Working through a minibinder for an SseB N-terminal domain

The target is an SseB protein N-terminal domain-containing protein from Actinomycetes, and the sequence shown may be one domain of it. The binder is a minibinder of 85 residues. Every structure here is modelled, and every verdict of better or worse binding rests on a computed estimate of the interface, not a measurement.

Target sequence: MSSPDSGRPLPHSLDAPADDGLPDPGLEQAIGEWATASGDTSGHQRAVIEAFRIARLYVPAVSPERDRIGMVALRREDGMTAIALFTSIDRLTAWKPEARPLPHLGSVVAAMAKEDGHTMCVIDIDGPITATLPIEAILAD

The target site is mixed. One greasy patch is formed by W34, A35 and I49, and another by I69, M71 and L102. Charge surrounds them: R68, R75, R76 and R100 are basic, while D67, D116 and D126 are acidic. Two target strands, one around A73 and the other around T130, offer exposed backbone for pairing.

Starting design: MALFALFSPERRDREWEAEAVFDNGPEGIRIRRRAIEILREMGGELSDAQQDEVVRRAREEFGLEASPRLLRYISYAAYLLAESQ

Predicted structure:
Amino acid sequence: MSSPDSGRPLPHSLDAPADDGLPDPGLEQAIGEWATASGDTSGHQRAVIEAFRIARLYVPAVSPERDRIGMVALRREDGMTAIALFTSIDRLTAWKPEARPLPHLGSVVAAMAKEDGHTMCVIDIDGPITATLPIEAILAD
Amino acid sequence: MALFALFSPERRDREWEAEAVFDNGPEGIRIRRRAIEILREMGGELSDAQQDEVVRRAREEFGLEASPRLLRYISYAAYLLAESQ
Repeated sequence: MSSPDSGRPLPHSLDAPADDGLPDPGLEQAIGEWATASGDTSGHQRAVIEAFRIARLYVPAVSPERDRIGMVALRREDGMTAIALFTSIDRLTAWKPEARPLPHLGSVVAAMAKEDGHTMCVIDIDGPITATLPIEAILAD
Repeated sequence: MALFALFSPERRDREWEAEAVFDNGPEGIRIRRRAIEILREMGGELSDAQQDEVVRRAREEFGLEASPRLLRYISYAAYLLAESQ
């Protein structure tokens, strides 16, 4: 057994742990606690933001033809756009069965969404709890 | 107006229409095609160590900083390679 102070990274641990397709437990708990809260929810919203930044999220992607691939986004009548995100593969598949899940760290996907001009993340459409978060709040700090 | 919101199956957010946003730009196509070639050189299966190496080689080859755009294109490459197998 190697020394714990070796600093050697594990073969798979820090960048891409084994993906079981299930919700990040910290994010699931934070959203659940926000959903049951009453009164001032600003602390719950901050807790969701913190958990989101370090959670693996699934982005729905489609490739209807060779050499074309894209992420599914959301658009409102007023022209506002958002990225659609899912905490689990099953929740994504239930929403859009033709899409494939792309796993990304929440902080990374928020930055991708900002580059695309989106202002919101919409998490778990048609799921047990759908959460909408401003990208600006995720990228603050 | 507050942008944080929660919805349930009984009260869905019906304001949004879904659409795919495709990356058909020549830079993105070039990067993901090259990432596919790199992945194939490594045996075609994607381990964490191979992902790190693809990122490293793509950054050196394209002069790109580690960025959300680079990671997006590598994830596209992994998806496209998986479908071709």

In the starting design, binder strand 1 (near residues 5 to 7) pairs with the target around T130 and T132. Binder strand 2 (near 17 to 22) pairs with M71, A73 and R75. Helix 3 lies across I69, M71 and L102. Each mutant below is made from the best design so far, which at first is this one.

The first mutant combines D to R at position 13 with Y to N at position 79. D13, in a loop, only grazes the target's T132. Y79, on helix 3, covers S63, I69, R100 and L102. Would the two replacements disrupt binding to the target?

Prediction: Yes, binding is expected to weaken, and the best design so far stays as it is. Neither R13 nor N79 finds a steady partner, and the binder shifts in its modelled position. The salt bridges from R12 to D126 and from E83 to R100 go too. A likely factor is that asparagine is too small and polar to replace tyrosine's broad ring, though the pair cannot be separated.

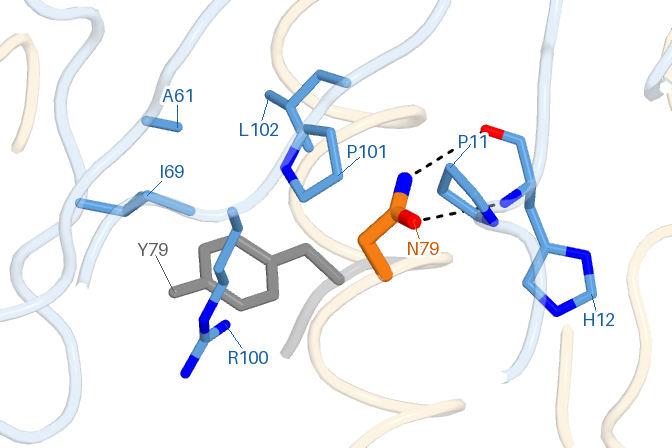
Y to N at position 79, with the old side chain gray, the new one orange and target residues including I69, R100 and L102 blue. Each close-up shows one of several predicted models, with close polar atoms joined by dashes; the text follows the consensus of the predictions, so the two can differ.

The next mutant carries E to P at position 17 and Y to F at position 76. E17 sits in strand 2, its backbone paired with the target's R75. Y76, on helix 3, rests against I69, M71 and L102. What happens to predicted affinity for the target when both are introduced?

Prediction: Affinity falls steeply, and neither replacement is kept. The model no longer settles on a trustworthy docked arrangement, so there are no new contacts to read. Proline generally fits poorly in a paired strand, which may be the trouble, but this mutant alone cannot show it.

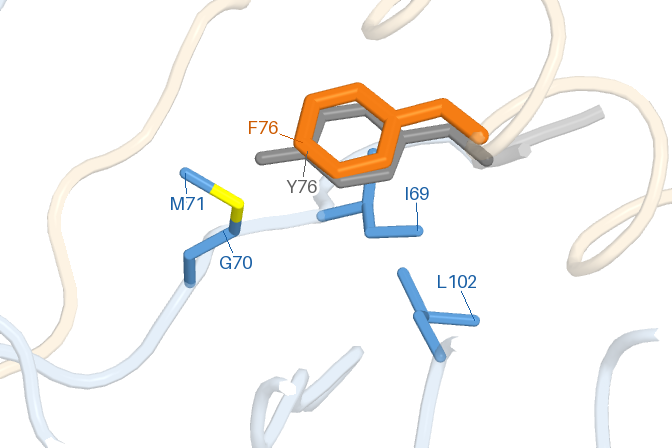
Y to F at position 76, beside the target's I69, G70, M71 and L102.

Three replacements come together here: F to V at position 7, F to V at position 22 and R to T at position 72. F7 pairs through its backbone with T130 and also touches it with its ring. F22 covers V62, P64, R68, I69 and G70. R72 reaches M71 and M112, hydrogen-bonds to the backbone of M112 and forms a salt bridge with D116. Is this mutant likely to be stickier toward the target?

Prediction: No, it is likely far less sticky, and the best design so far is unchanged. Again no reliable docked arrangement emerges. Two aromatic rings and a positive charge are lost at once, a plausible reason for the collapse, but the share of each is unknown.

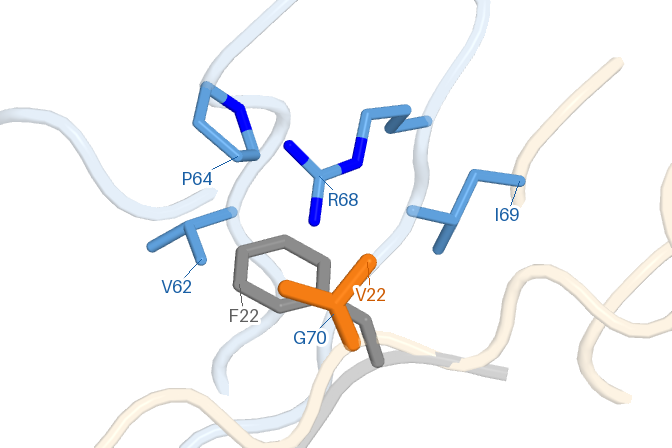
F to V at position 22, facing the target's V62, P64, R68, I69 and G70.

Now F to L at position 7 is paired with Q to R at position 51. F7 has the strand pairing and ring contact with T130 just described. Q51, on helix 2, has no steady target contact. Would these replacements disrupt binding?

Prediction: No, binding looks undisturbed, and the best design so far is retained. L7 keeps its backbone pairing with T130, and R51 still touches nothing steadily. The preserved pairing probably matters more here than the lost ring.

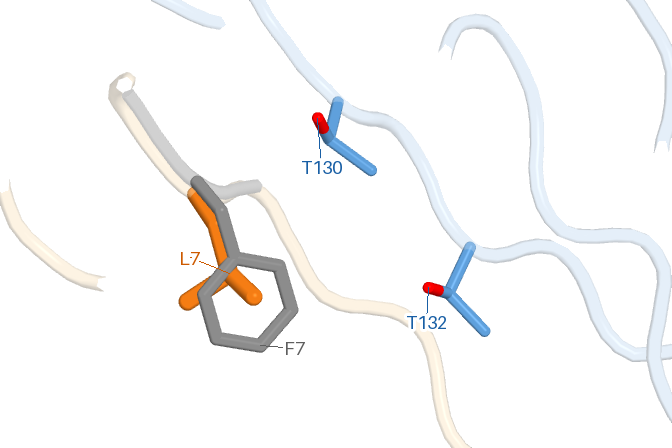
F to L at position 7, next to the target's T130 and T132.

A single replacement follows, N to D at position 24. N24 lies in the loop after strand 2 and just brushes the target's R68. What happens to predicted affinity when it is introduced?

Prediction: Affinity rises, so D24 joins the best design so far. It forms a salt bridge with R68, and Q51 gains a hydrogen bond to the backbone of H12. The likely reason is simple: a negative charge suits a neighboring arginine better than a neutral amide does.

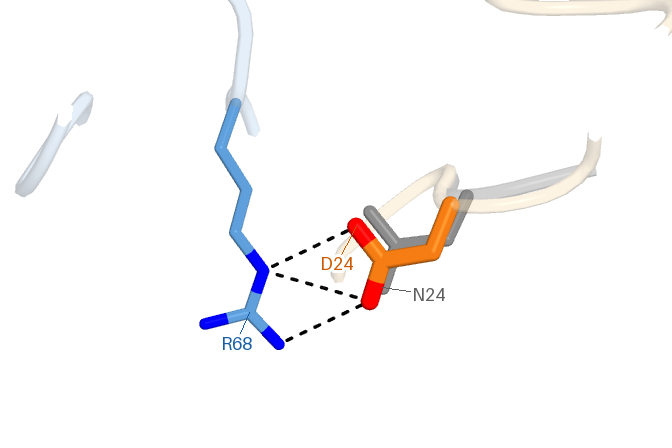
N to D at position 24, near the target's R68.

This mutant has A to H at position 18, E to R at position 19 and L to Q at position 80. A18 touches W95. E19 pairs with A73 through its backbone and forms a salt bridge with R75. L80, on helix 3, lies against D67 and I69. Is the mutant likely to be stickier?

Prediction: No, likely less sticky, and none of the three is kept. H18 does gain ground, touching V72 and W95 and hydrogen-bonding to K96. But R19 places a positive charge close to R75, and Q80 keeps only I69. The repulsion at position 19 is a reasonable suspect, though not an isolated one.

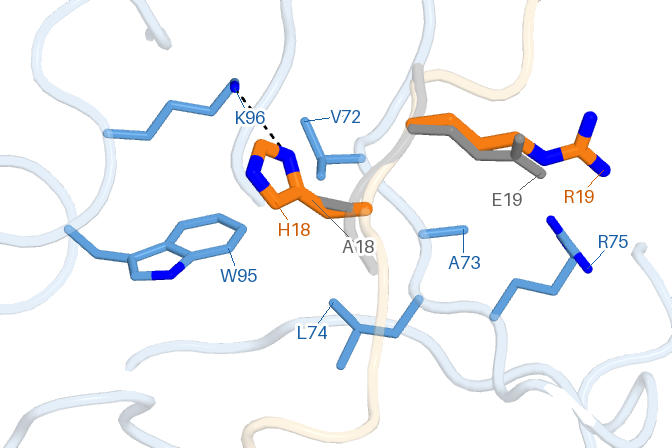
A to H at position 18 and E to R at position 19, among the target's A73, R75, W95 and K96.

F to L at position 22 now meets Y to F at position 76. F22 still covers V62, P64, R68, I69 and G70, and Y76 still rests on I69, M71 and L102. Would the pair disrupt binding?

Prediction: No, binding looks undisturbed, and the best design so far stays put. L22 keeps only P64 and I69, while F76 holds its old contacts and adds G70. Phenylalanine retains the ring, which probably explains why position 76 tolerates it. That also makes E to P at position 17 the likelier culprit in the earlier collapse.

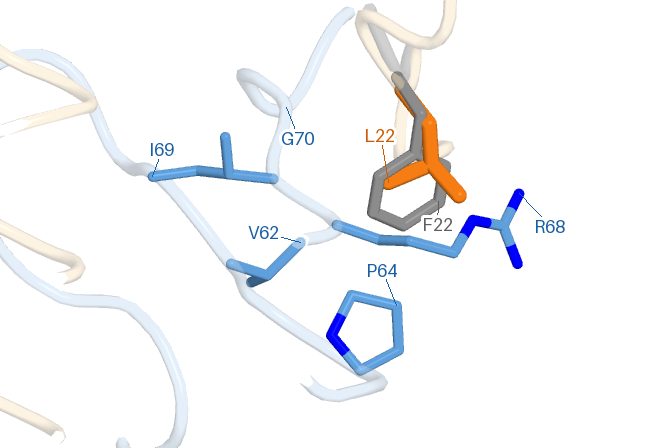
F to L at position 22, by the target's P64, R68 and I69.

Next come P to H at position 9, E to F at position 15 and S to N at position 75. P9 touches P128, E15 rests on R76 and forms a salt bridge with it, and S75 hydrogen-bonds to H104. What happens to predicted affinity?

Prediction: Affinity falls, and the mutant is set aside. H9 gains backbone pairing with P128, and N75 touches S13 and H104 and hydrogen-bonds to the backbone of L14. F15 still lies on R76 but has no charge to offer it. That lost salt bridge may outweigh the gains, although three changes are mixed here.

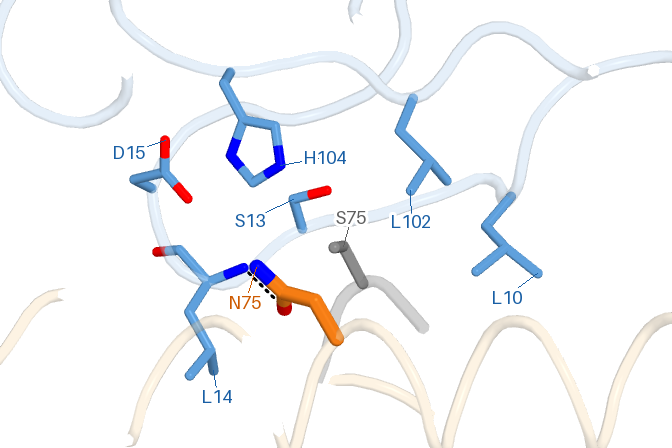
S to N at position 75, close to the target's S13, L14 and H104.

Another trio is E to Y at position 19, V to R at position 55 and Y to F at position 76. E19 has its backbone pairing with A73 and its salt bridge with R75. V55, on helix 2, has no steady target contact, and Y76 sits on I69, M71 and L102. Is this mutant likely to be stickier?

Prediction: No, likely less sticky, and the best design so far is kept. Y19 retains the pairing and spreads over A73, L74, R75 and T81, and E17 picks up a salt bridge with R75. Elsewhere, D23 loses its backbone pairing with I69 and R32 loses its contact there. No single cause stands out.

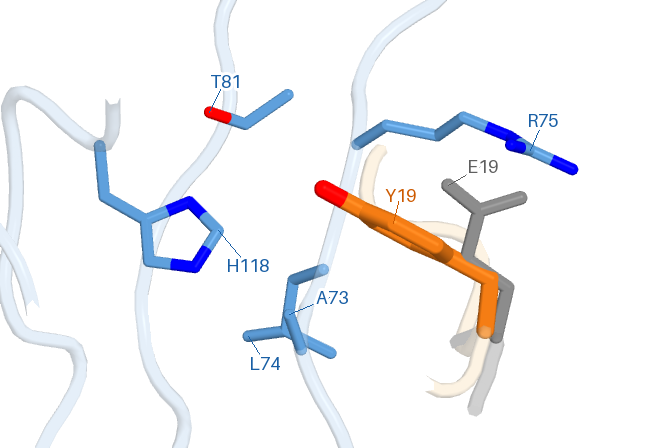
E to Y at position 19, with the target's A73, L74, R75 and T81.

Position 22 is now tested alone, F to L. The old ring covers V62, P64, R68, I69 and G70. Would this replacement disrupt binding?

Prediction: No, binding looks undisturbed, and F22 remains in the best design so far. L22 touches only P64 and I69, and Q51 loses its hydrogen bond to H12. Leucine is still greasy, which seems to be enough, even with a smaller footprint.

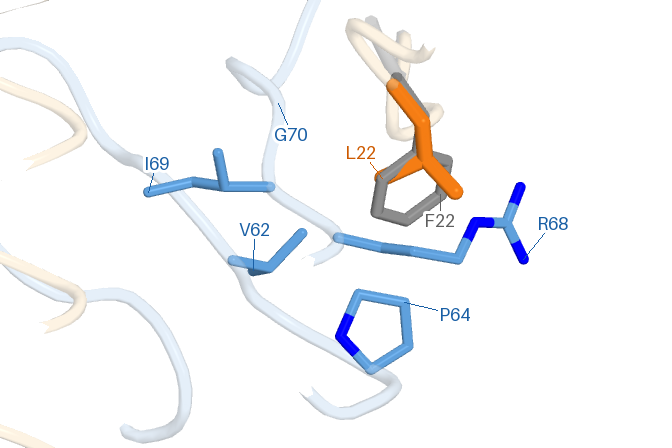
F to L at position 22 on its own, with the target's V62, P64 and I69.

L to F at position 3 comes with R to T at position 12. L3, in the leading loop, grazes M120, T132 and P134, while R12 forms a salt bridge with D126. What happens to predicted affinity?

Prediction: Affinity holds steady, so neither replacement is adopted. F3 now rests on M80, M120 and T132, while T12 has no steady contact. The larger ring may make up for the missing charge, but the two effects cannot be told apart.

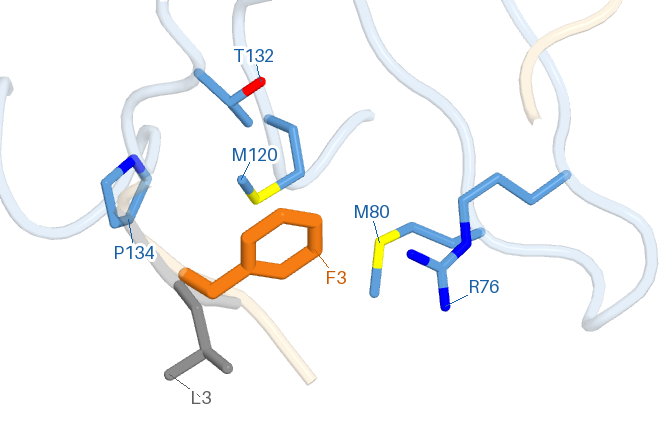
L to F at position 3, near the target's M80, M120, T132 and P134.

Here F to S at position 7 joins F to L at position 22. F7 pairs with T130 and touches it with its ring, and F22 has its usual five neighbors, from V62 to G70. Is the mutant likely to be stickier?

Prediction: No, stickiness is likely unchanged, and so is the best design so far. S7 keeps the backbone pairing with T130, and L22 again holds P64 and I69. It seems the side chain at position 7 contributes little beyond what its backbone already does.

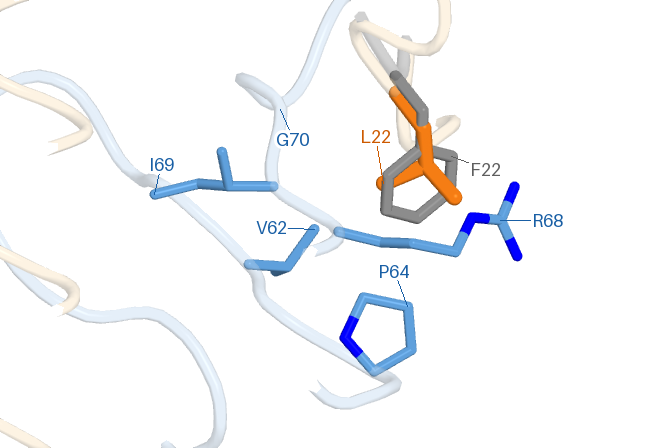
F to L at position 22, as seen in the mutant that also changes position 7, with the target's P64 and I69.

A to I at position 20 is a lone replacement in strand 2. A20 has only slight contact with V62, M71 and V72. Would the bulkier residue disrupt binding?

Prediction: No, binding looks undisturbed, and A20 stays. I20 rests on V62 and G70, but F22 gives up its contacts with those same two residues. The likely reading is a swap of one greasy contact for another, with no net gain.

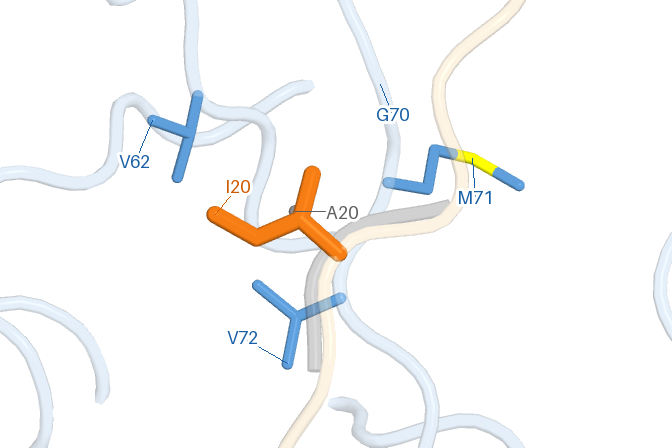
A to I at position 20, against the target's V62, G70, M71 and V72.

Three replacements arrive together: F to L at position 22, V to A at position 54 and A to V at position 58. F22 covers its five neighbors. V54 and A58, both on helix 2, have no steady target contact. What happens to predicted affinity?

Prediction: Affinity rises, and all three enter the best design so far. L22 keeps P64 and I69, while A54 and V58 still touch nothing on the target. R72 adds a salt bridge with E115, and Y76 reaches G70. Since F to L at position 22 is neutral alone, the gain seems to need at least one of the helix 2 changes. The contacts do not show how.

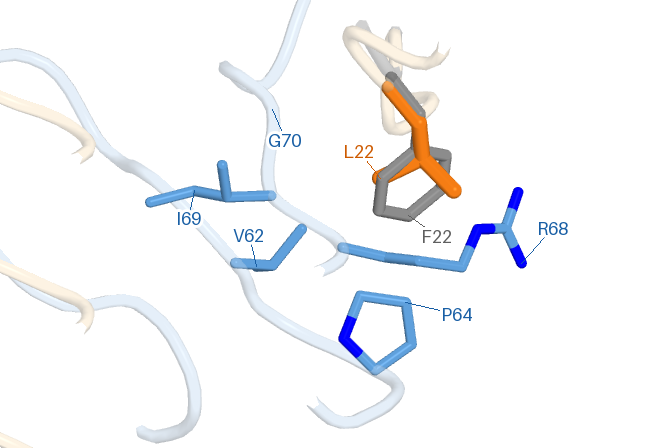
F to L at position 22, in the mutant that also changes positions 54 and 58, with the target's V62, P64, R68, I69 and G70.

Now L to E at position 6 is combined with L to Y at position 22 and L to I at position 80. L6 sits in strand 1 against W34, A35 and A131. L22 touches P64 and I69, and L80 touches D67 and I69. Is this mutant likely to be stickier?

Prediction: No, likely less sticky, and all three are dropped. Y22 regains the full set from V62 to G70, and I80 keeps I69. E6, however, only skims I129 and T130, and F4 loses W34, Q45 and I49. A charged residue suits a greasy pocket badly, so position 6 is the likeliest weak point, though not a proven one.

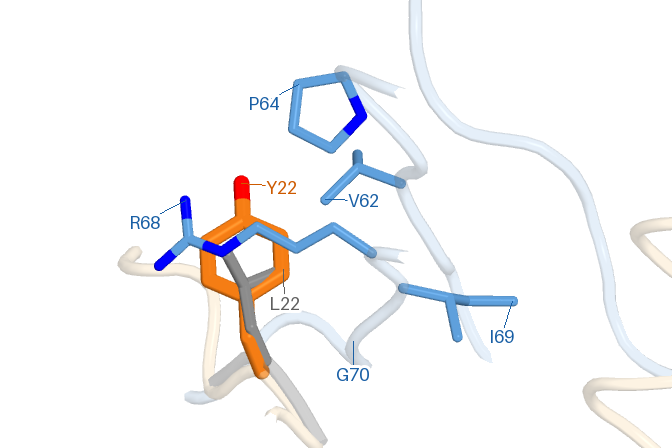
L to Y at position 22, by the target's V62, P64, R68, I69 and G70.

Q to E at position 50 changes a helix 2 residue that has no steady target contact. Would it disrupt binding?

Prediction: No, binding looks undisturbed, and Q50 is retained. E50 has no steady target contact either, so a neutral result is unsurprising.

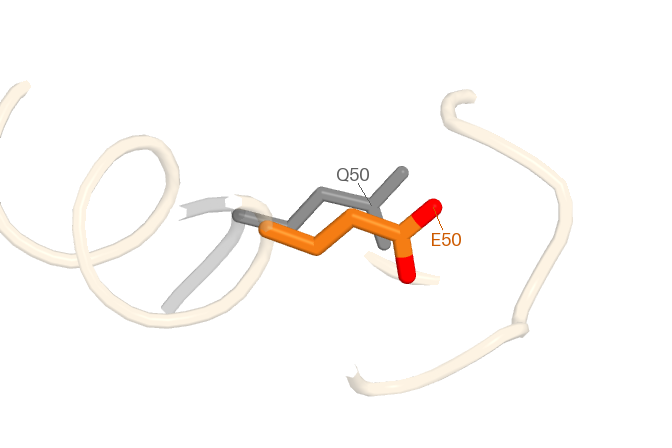
Q to E at position 50, with no target residue close enough to be drawn.

D to E at position 48 also lies on helix 2, but D48 forms a salt bridge with the target's R56. What happens to predicted affinity?

Prediction: Affinity holds steady, and D48 stays. E48 keeps the salt bridge with R56, and R69 gains one with E115. Both side chains carry the same negative charge, which probably accounts for the small effect.

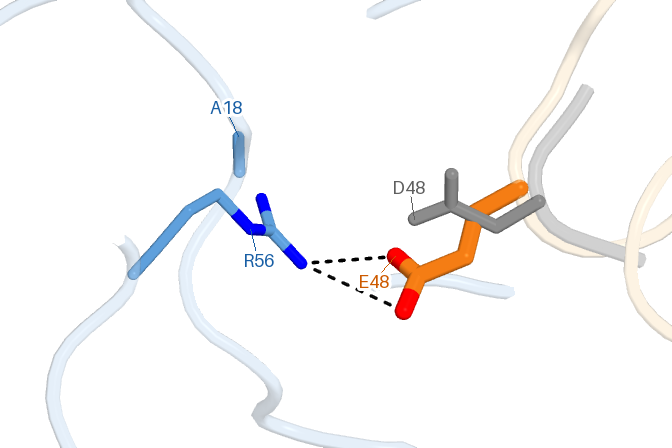
D to E at position 48, beside the target's R56 and A18.

The next trio is W to I at position 16, E to Y at position 17 and E to M at position 19. W16 spreads over L74, R75, R76, M80, T81, A82 and V122. E17 pairs with R75 through its backbone, and E19 pairs with A73 and forms a salt bridge with R75. Is the mutant likely to be stickier?

Prediction: No, likely far less sticky, and the best design so far is untouched. The model gives no dependable docked arrangement, so the new contacts are unknown. Losing a large aromatic and two negative charges together is a plausible cause, but none of the three can be singled out.

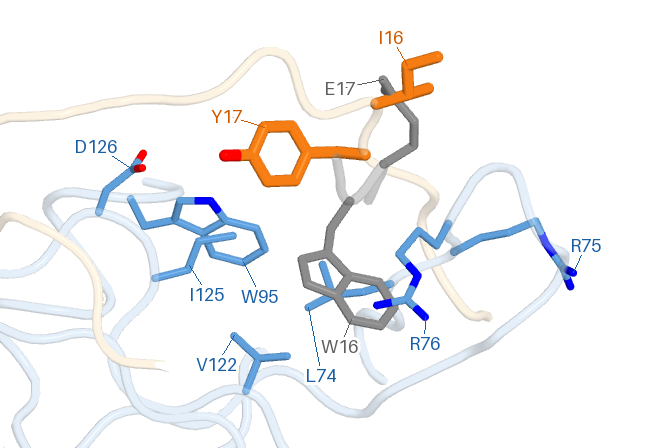
W to I at position 16 and E to Y at position 17, laid onto the earlier design's pose, with the target's L74, R75, R76 and V122.

E to K at position 17 is paired with L to W at position 22. E17 has its backbone pairing with R75, and L22 touches P64 and I69. Would these replacements disrupt binding?

Prediction: No, binding is expected to improve, and both join the best design so far. K17 keeps the backbone pairing. W22 covers V62, P64, R68, I69 and G70. R14 gains a salt bridge with D78, while E15 loses its own with R76. The broad aromatic at position 22 probably helps, but its effect is not separated from that of K17.

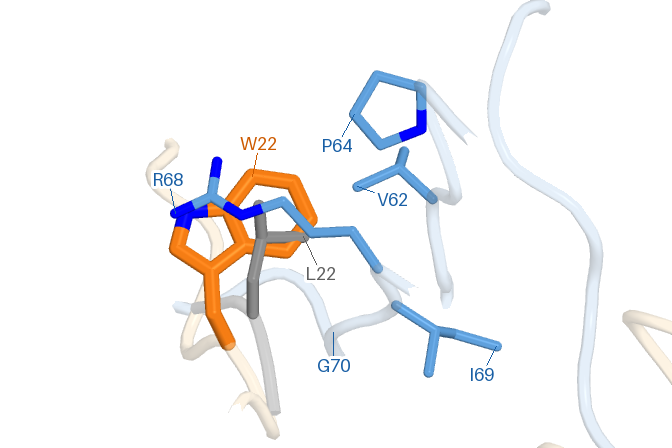
L to W at position 22, with the target's V62, P64, R68, I69 and G70.

That mutant is the overall best, and it is predicted to be far better than the starting design. It differs by five replacements: E to K at position 17, F to W at 22, N to D at 24, V to A at 54 and A to V at 58.

Final design: MALFALFSPERRDREWKAEAVWDDGPEGIRIRRRAIEILREMGGELSDAQQDEAVRRVREEFGLEASPRLLRYISYAAYLLAESQ

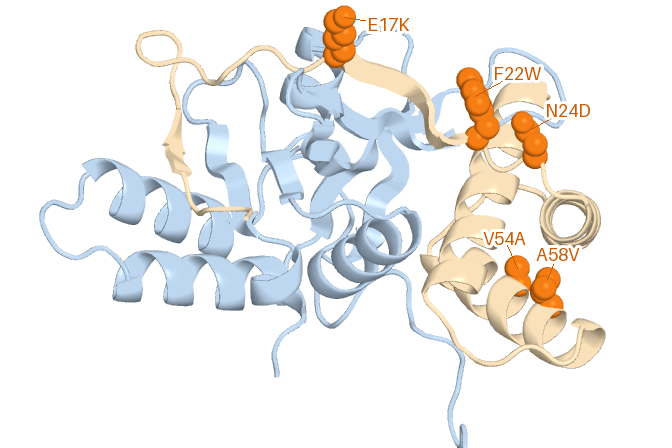
The whole final complex, with the target pale blue, the binder pale orange and the side chains that differ from the start shown as orange spheres.

What does this target want from a binder? The predictions favor two strands that pair with its exposed backbone, at T130 and T132 on one side and at M71, A73 and R75 on the other. Position 7 tolerates L or S in paired mutants, as long as that pairing survives. Proline at position 17 is best avoided.

Between and beside the strands, the predictions favor greasy or aromatic side chains: F4 and L6 around W34, W16 across L74 to A82, and Y76 and Y79 over I69 and L102. F appears acceptable at position 76. Position 22 accepts L, and W is present in the best design, though it arrived with K17. The losses that include E at position 6, N at 79 or I at 16 all involve other changes, so they are cautions and not proofs.

Charge should answer charge. D24 opposite R68 is the clearest case, because it was tested alone. E19 opposite R75 and R72 opposite D116 look worth keeping, since every mutant that changes either one is predicted to be worse, always in company. Finally, positions 54 and 58 are a reminder that replacements away from the interface can accompany a predicted gain that the contacts do not explain.